Researcher: The target is the addiction module antitoxin RelB, from the Parcubacteria group.

Target sequence: MEKCKITYHPKVFKIDIPRLKYLAKKILPIIYKKLSFYPETYGLPLRSPLKGYWKLRIGDYRIIYKIVDNEIRIQVIGHRREVYEIVKRRLGLI

Starting nanobody: QVQLQESGGGLVQPGGSLRLSCTASESLSNILSMGWYRQISGKERELVARIILVVNQLDYSDSVKGRFTITRDNTKNTVYLQMNSLKRGDTAVYYCNAWYYRRGGLYEIWGQGTQVTVSS

Co-folded model of the target and the binder:
Amino acid sequence: MEKCKITYHPKVFKIDIPRLKYLAKKILPIIYKKLSFYPETYGLPLRSPLKGYWKLRIGDYRIIYKIVDNEIRIQVIGHRREVYEIVKRRLGLI
Amino acid sequence: QVQLQESGGGLVQPGGSLRLSCTASESLSNILSMGWYRQISGKERELVARIILVVNQLDYSDSVKGRFTITRDNTKNTVYLQMNSLKRGDTAVYYCNAWYYRRGGLYEIWGQGTQVTVSS
Repeated sequence: MEKCKITYHPKVFKIDIPRLKYLAKKILPIIYKKLSFYPETYGLPLRSPLKGYWKLRIGDYRIIYKIVDNEIRIQVIGHRREVYEIVKRRLGLI
Repeated sequence: QVQLQESGGGLVQPGGSLRLSCTASESLSNILSMGWYRQISGKERELVARIILVVNQLDYSDSVKGRFTITRDNTKNTVYLQMNSLKRGDTAVYYCNAWYYRRGGLYEIWGQGTQVTVSS
């Protein structure tokens, strides 16, 4: 089992993580623990229009990512009520 | 307020090396991430390297992988960017960047920038 590299869409670092404020200290380690080795175990695949993307649940938050070889590309981190609209806009689907 | 003190820029020949330093005015335990962006003349500011301190992950842009190394010294509240095998295309203003925690918030701060010039 190979360790996956985690990368971030620029807006994740610029917008999403700052919006988490202090909670970033709790959420980021969980993302790394679960997705570095087990991205398909802890995540759930998404359907159209986000087919090919995955989600990880951490409490009321969702992490939307894509798996490309051994790279986990984080697209959005956000609250469950808004995350799907954010990812659709960020990816140009709406 | 957290402050960033940069040093280490200058003029160097192609193939040469420089080491940039960035010292935070507070403990790195209060900092989520710290690193460098650069602005090449006529282009937008781009990530060069950073440490996401809370998970100890190093991020490098593809253009510097294998040539640049970011490290930290917690006792000096400092991160270093070792730049080896420098190319003329690395000429830019390098800005130290950090995100720090304060009273439940997360805030971004930038250094003033350090010129790096690679020329014969």

Modeller: All structures and binding outcomes here are computed predictions, not measurements.

Researcher: Numbering sequentially along each chain, if we swap S29D and I52T into the binder, does it hold on any differently?

Modeller: Yes, its predicted hold weakens, so we keep the starting design. Ile52 in CDR2 rests against target Tyr8 and Phe13, while the smaller, polar threonine only grazes Phe13 and Leu28. Binder Leu32 also leaves target Phe13 and Ile17. Either residue at CDR1 position 29 merely brushes target Lys25, so lost hydrophobic packing is the likelier cause.

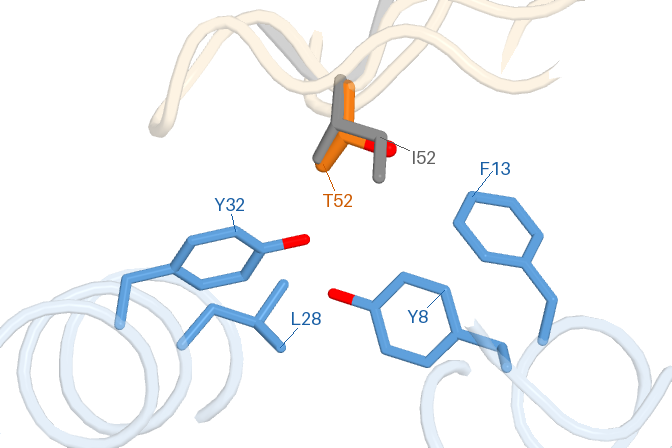
I52T near target Tyr8, Phe13, Leu28 and Tyr32, with the old side chain gray, the new one orange and target residues blue. Only one of the repeated predictions is pictured each time, with dashes for its possible hydrogen bonds; the text follows the consensus of the predictions, so the two can differ.

Researcher: Do S33A and G104K improve binding, or are they a liability?

Modeller: Neither; they are predicted to be about neutral and aren't kept. Alanine in CDR1 meets target Phe13 as serine does, and Lys104 in CDR3 lies against target Tyr22, which glycine hardly reaches. Gains and losses elsewhere may cancel.

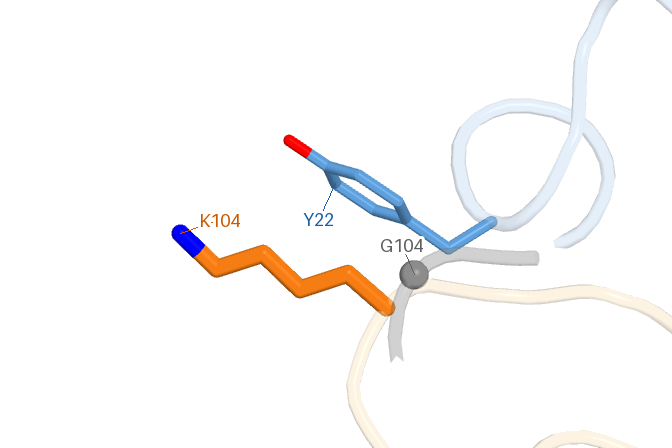
G104K beside target Tyr22.

Researcher: Can I order S33D with V55F without worrying about losing binding?

Modeller: No, predicted binding drops sharply, with no reliable complex. Ser33 sits against target Phe13, an awkward neighbour for a charge. Val55 in CDR2 nestles against target Leu28, Pro29 and Tyr32, where a ring may not fit.

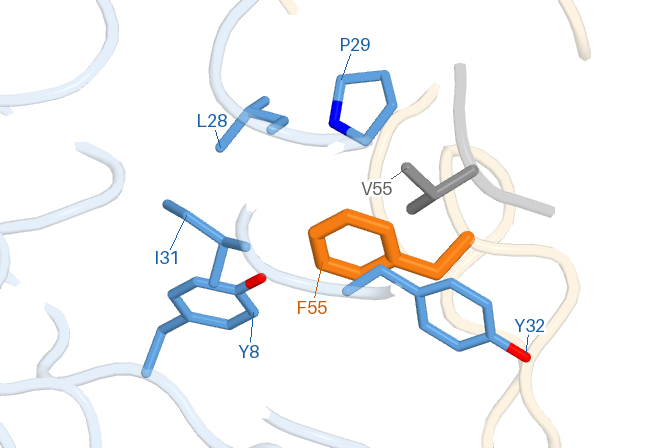
V55F near target Tyr8, Leu28, Pro29, Ile31 and Tyr32.

Researcher: Does swapping in I52Y and Q57R change the hold?

Modeller: Yes, the modelled hold is far weaker and the placement uncertain. Tyrosine may crowd target Tyr8 and Phe13. Arginine may not reproduce the hydrogen bonds from Gln57 in CDR2 to target Tyr32 and the Ile6 backbone.

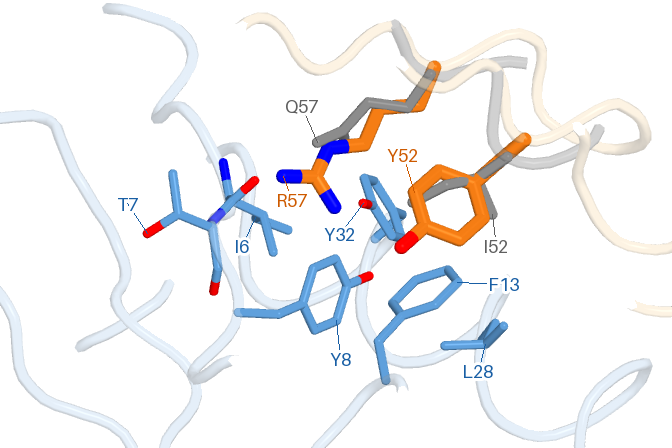
Q57R and I52Y laid onto the earlier pose, near target Ile6, Tyr8, Phe13 and Tyr32.

Researcher: Are W99Y and Y101E, both in CDR3, an improvement or a liability?

Modeller: They improve predicted binding and give us a new working design. Tyr99 keeps tryptophan's packing on target Phe13 and Pro18 and adds a hydrogen bond to the Phe13 backbone. Glu101 still lies against target Tyr22 and Lys25, now forming a salt bridge with that lysine. Either new bond could outweigh the packing that binder Leu32 and Ser33 lose at target Phe13.

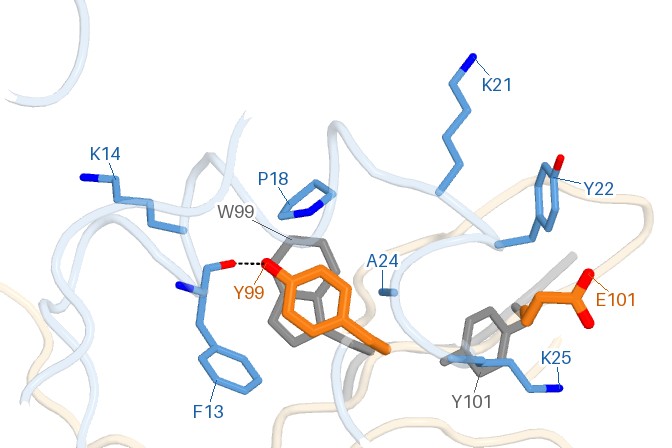
W99Y and Y101E near target Phe13, Pro18, Tyr22 and Lys25.

Researcher: Can I safely order Y99D with L106P?

Modeller: No, expect much weaker binding; no dependable pose emerges. Aspartate replaces the ring against target Phe13 and Pro18 with a charge. Proline removes Leu106, which covers target Ile17 and Lys21, and may distort CDR3.

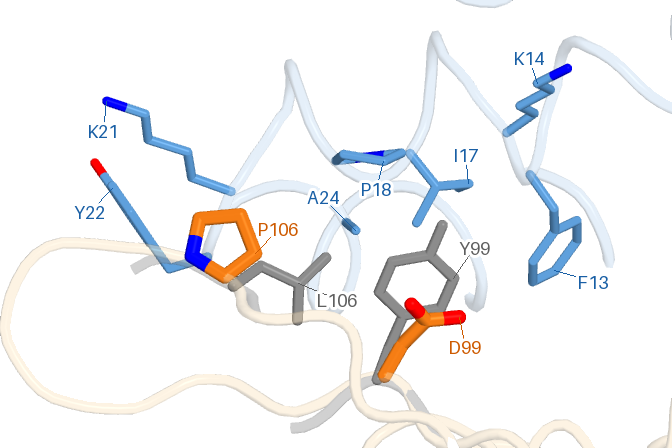
L106P and Y99D laid onto the earlier pose, near target Phe13, Ile17, Pro18 and Lys21.

Researcher: If we combine I52Y and V55F, is the hold any different?

Modeller: Yes, it is predicted to be far weaker, with no settled placement. Both put rings where compact side chains meet the target, at Tyr8 and Phe13 and around Pro29. Crowding is plausible, though neither substitution appears alone.

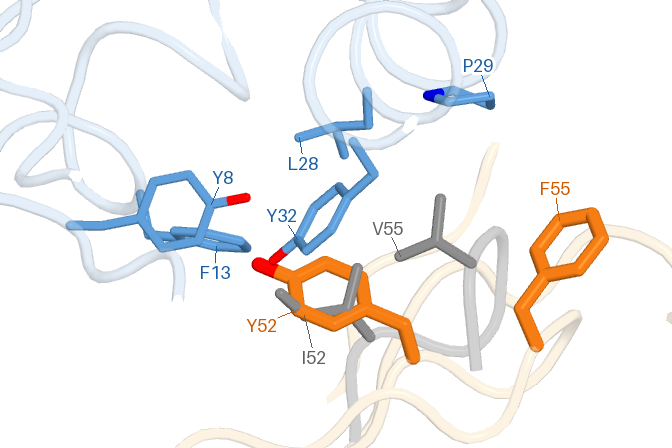
V55F and I52Y laid onto the earlier pose, near target Tyr8, Phe13, Leu28, Pro29 and Tyr32.

Researcher: Do L32I and V54L help or hurt?

Modeller: They are a severe predicted liability, leaving no trustworthy complex. Binder Leu32 and Val54 both lean on target Lys25 and Leu28, with Leu32 also on Ala24. The replacements stay hydrophobic, so shape may matter, but the contacts don't explain so large a loss.

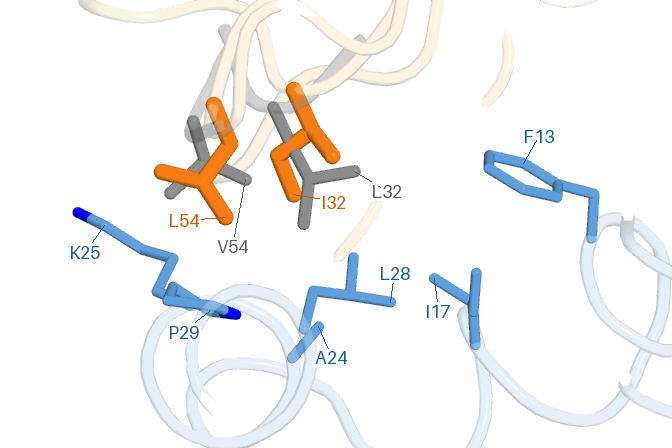
V54L and L32I near target Ala24, Lys25 and Leu28.

Researcher: Can I order R50E with Y99M and keep binding?

Modeller: No, computed binding falls steeply and the pose is unreliable. Arg50 in CDR2 and Tyr99 both press on target Phe13. Glutamate shortens one side chain and reverses its charge, while methionine lacks the other's ring and hydrogen-bonding hydroxyl.

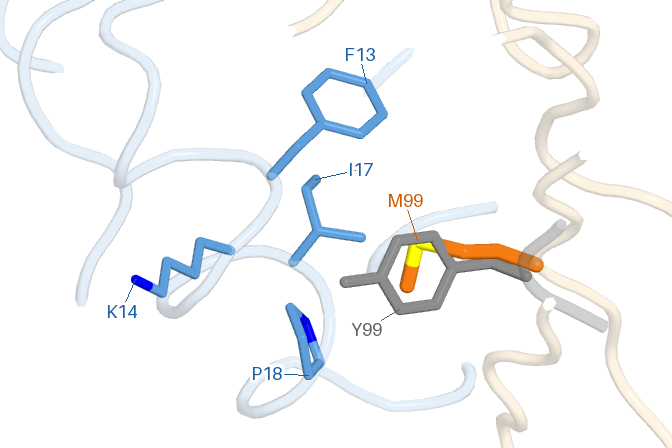
Y99M laid onto the earlier pose, near target Phe13, Lys14, Ile17 and Pro18.

Researcher: With V54I and E101F swapped in, does the binder hold differently?

Modeller: Yes, it is predicted to hold better, and both join the working design. Ile54 keeps target Leu28 but leaves Lys25. Phe101 retains the packing on target Tyr22 and Lys25 without the salt bridge, so that bond seems dispensable. A ring may suit those surfaces, though the contacts don't clearly explain the gain.

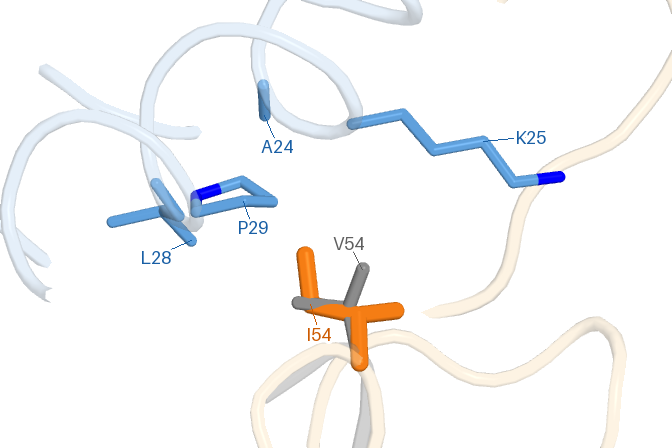
V54I near target Ala24, Lys25, Leu28 and Pro29.

Researcher: Are L58V and L106G a benefit or a liability?

Modeller: A large liability, by prediction. Position 58 in CDR2 only skims target Lys5 either way. Glycine gives up leucine's cover of target Ile17 and Lys21, and binder Gly104 loses its backbone hydrogen bond to target Tyr22. That suggests Leu106 both packs and steadies the loop.

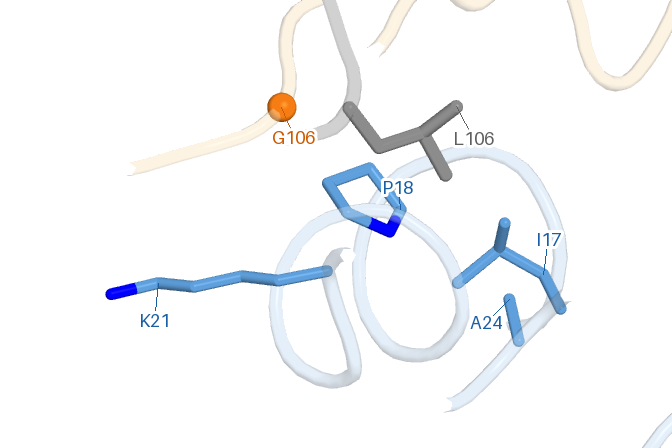
L106G near target Ile17, Pro18, Lys21 and Ala24.

Researcher: Is L58P with F101I safe to order?

Modeller: No, predicted binding drops. Ile101 keeps target Lys25 but loses Tyr22, and Pro58 gives up a faint touch on target Lys5. New packing elsewhere doesn't compensate. Losing Tyr22 may be the cost, or proline may strain the backbone.

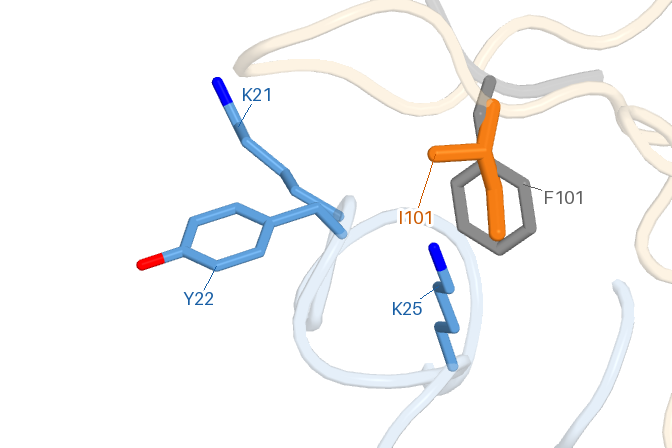
F101I near target Lys21, Tyr22 and Lys25.

Researcher: Does the hold change with G104K and G105D in CDR3?

Modeller: Yes, the modelled hold improves, and this becomes the working design. Lys104 keeps the backbone hydrogen bond to target Tyr22 and adds packing against it. Asp105 forms a salt bridge with target Lys21, which glycine scarcely touches. G104K is neutral in its earlier pairing, hinting that aspartate matters, but the backgrounds differ.

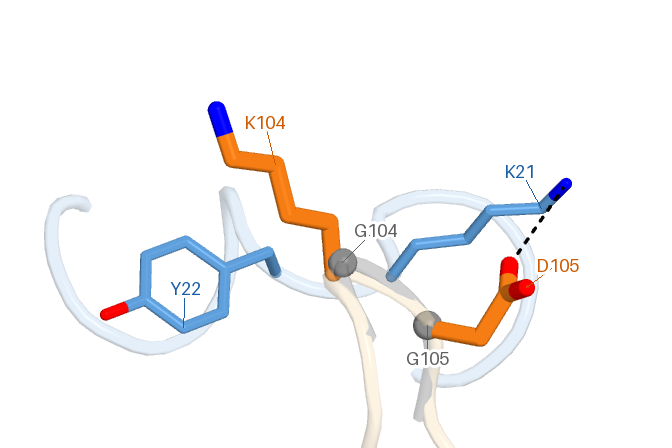
G104K and G105D beside target Lys21 and Tyr22.

Researcher: Do R50N and V55I improve binding or hinder it?

Modeller: They greatly hinder predicted binding, and no convincing complex forms. Asparagine may be too short to replace arginine against target Phe13. Isoleucine's extra carbon could crowd target Leu28, Pro29 and Tyr32.

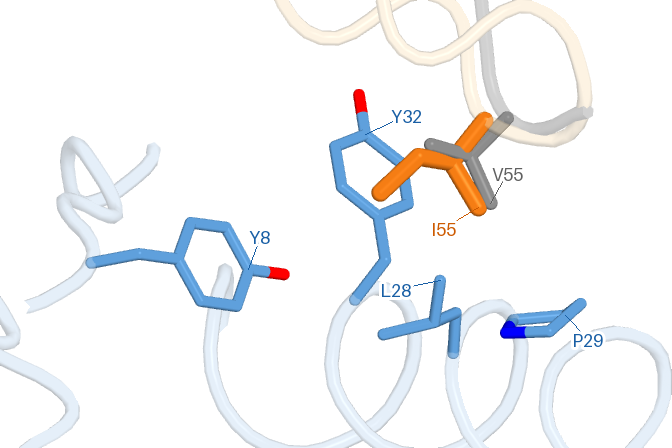
V55I near target Tyr8, Leu28, Pro29 and Tyr32.

Researcher: Can I order L32F with L106N without risking binding?

Modeller: No, expect a steep drop, with no reliable placement. Phenylalanine may be too bulky where Leu32 meets target Leu28. Polar asparagine seems a poor substitute for leucine against target Ile17 and the carbon chain of Lys21.

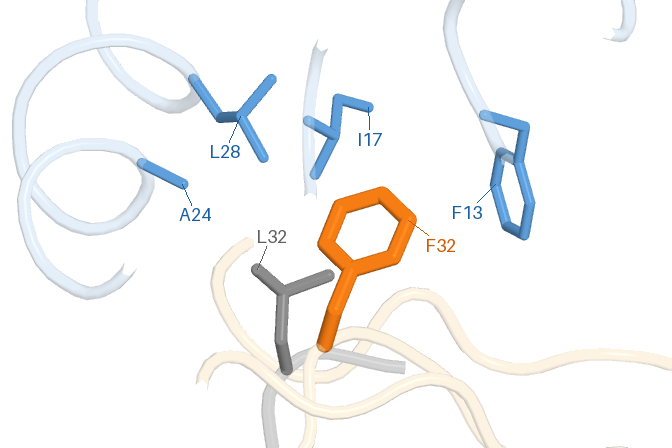
L32F near target Phe13, Ile17, Ala24 and Leu28.

Researcher: If we swap in R50W and I54T, does the grip change?

Modeller: Yes, it weakens greatly in the prediction, and the pose is uncertain. Rigid tryptophan may not fit where flexible arginine meets target Phe13, and threonine brings a hydroxyl to the hydrophobic contact with target Leu28.

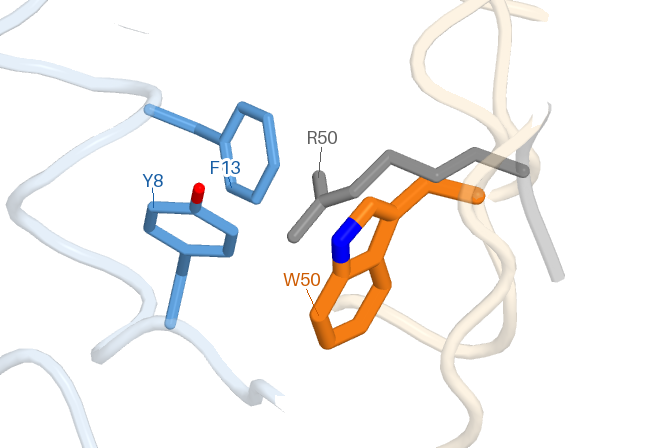
R50W near target Tyr8 and Phe13.

Researcher: Are V55S and F101G helpful or harmful?

Modeller: Very harmful to predicted binding. Ser55 keeps target Tyr32 but loses Leu28 and Pro29, while Gly101 loses target Lys25 and hardly reaches Tyr22. Binder Ile54 also leaves target Leu28, and binder Lys104 leaves Tyr22. Shrinking these side chains seems to loosen both loops.

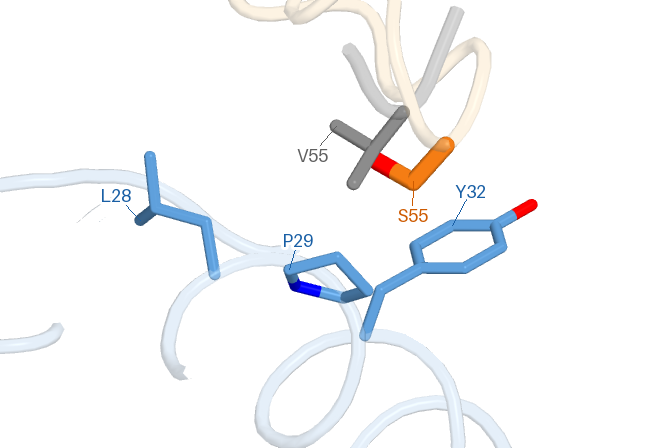
V55S near target Leu28, Pro29 and Tyr32.

Researcher: Can I order V55P with Y99L and expect binding to hold?

Modeller: No, predicted binding falls a long way. Pro55 keeps valine's contacts. Leu99 still touches target Phe13 but loses Pro18 and the backbone hydrogen bond, and binder Leu106 slips off target Lys21. That points toward losing tyrosine, although proline could also reshape CDR2.

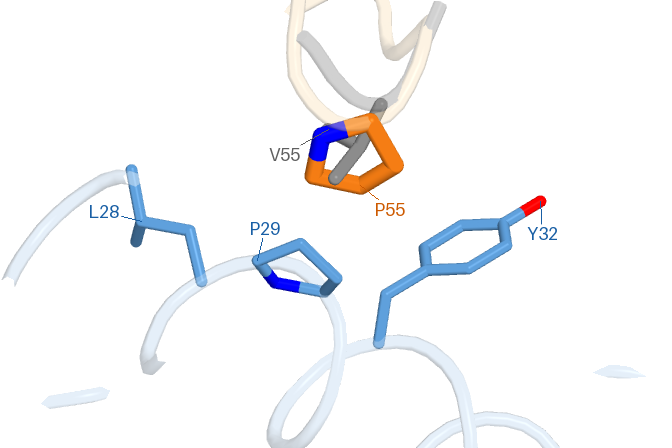
V55P near target Leu28, Pro29 and Tyr32.

Researcher: Which design comes out best overall?

Modeller: The working design from round 13, carrying V54I, W99Y, Y101F, G104K and G105D. Its modelled interface is confident, and it is predicted to bind far better than the start.

Final sequence: QVQLQESGGGLVQPGGSLRLSCTASESLSNILSMGWYRQISGKERELVARIILIVNQLDYSDSVKGRFTITRDNTKNTVYLQMNSLKRGDTAVYYCNAYYFRRKDLYEIWGQGTQVTVSS

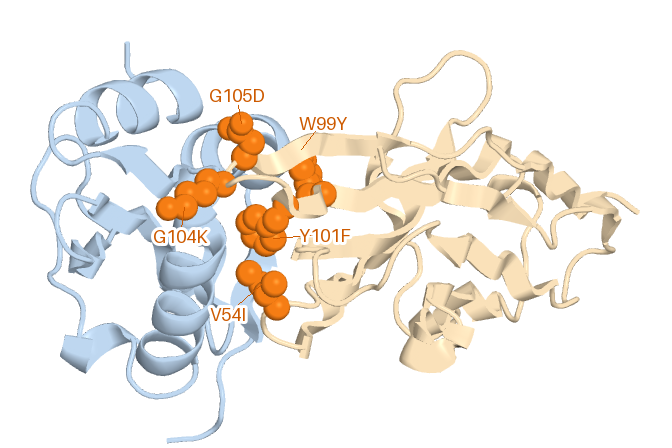
The final complex, with the target pale blue, the binder pale orange and side chains that differ from the start as orange spheres.

Researcher: What does this target want from a binder?

Modeller: The predictions favor closely fitted packing with a few polar anchors, though paired substitutions leave individual preferences tentative. Around target Phe13, they favor long, flexible Arg50, compact Ile52, and Tyr99, whose ring also covers target Pro18 while it hydrogen-bonds to the Phe13 backbone. Along target Leu28, Pro29 and Tyr32, they favor aliphatic Leu32, Ile54 and Val55, with Gln57 against Tyr32.

In the rest of CDR3, they favor Phe101 spanning target Tyr22 and Lys25, Lys104 against target Tyr22, acidic Asp105 beside target Lys21, and Leu106 over target Ile17 and Lys21.

They argue against rings at binder positions 32, 52 and 55, small polar residues in the hydrophobic contacts, glycine at 101 or 106, replacing Arg50, and losing the aromatic side chain at 99.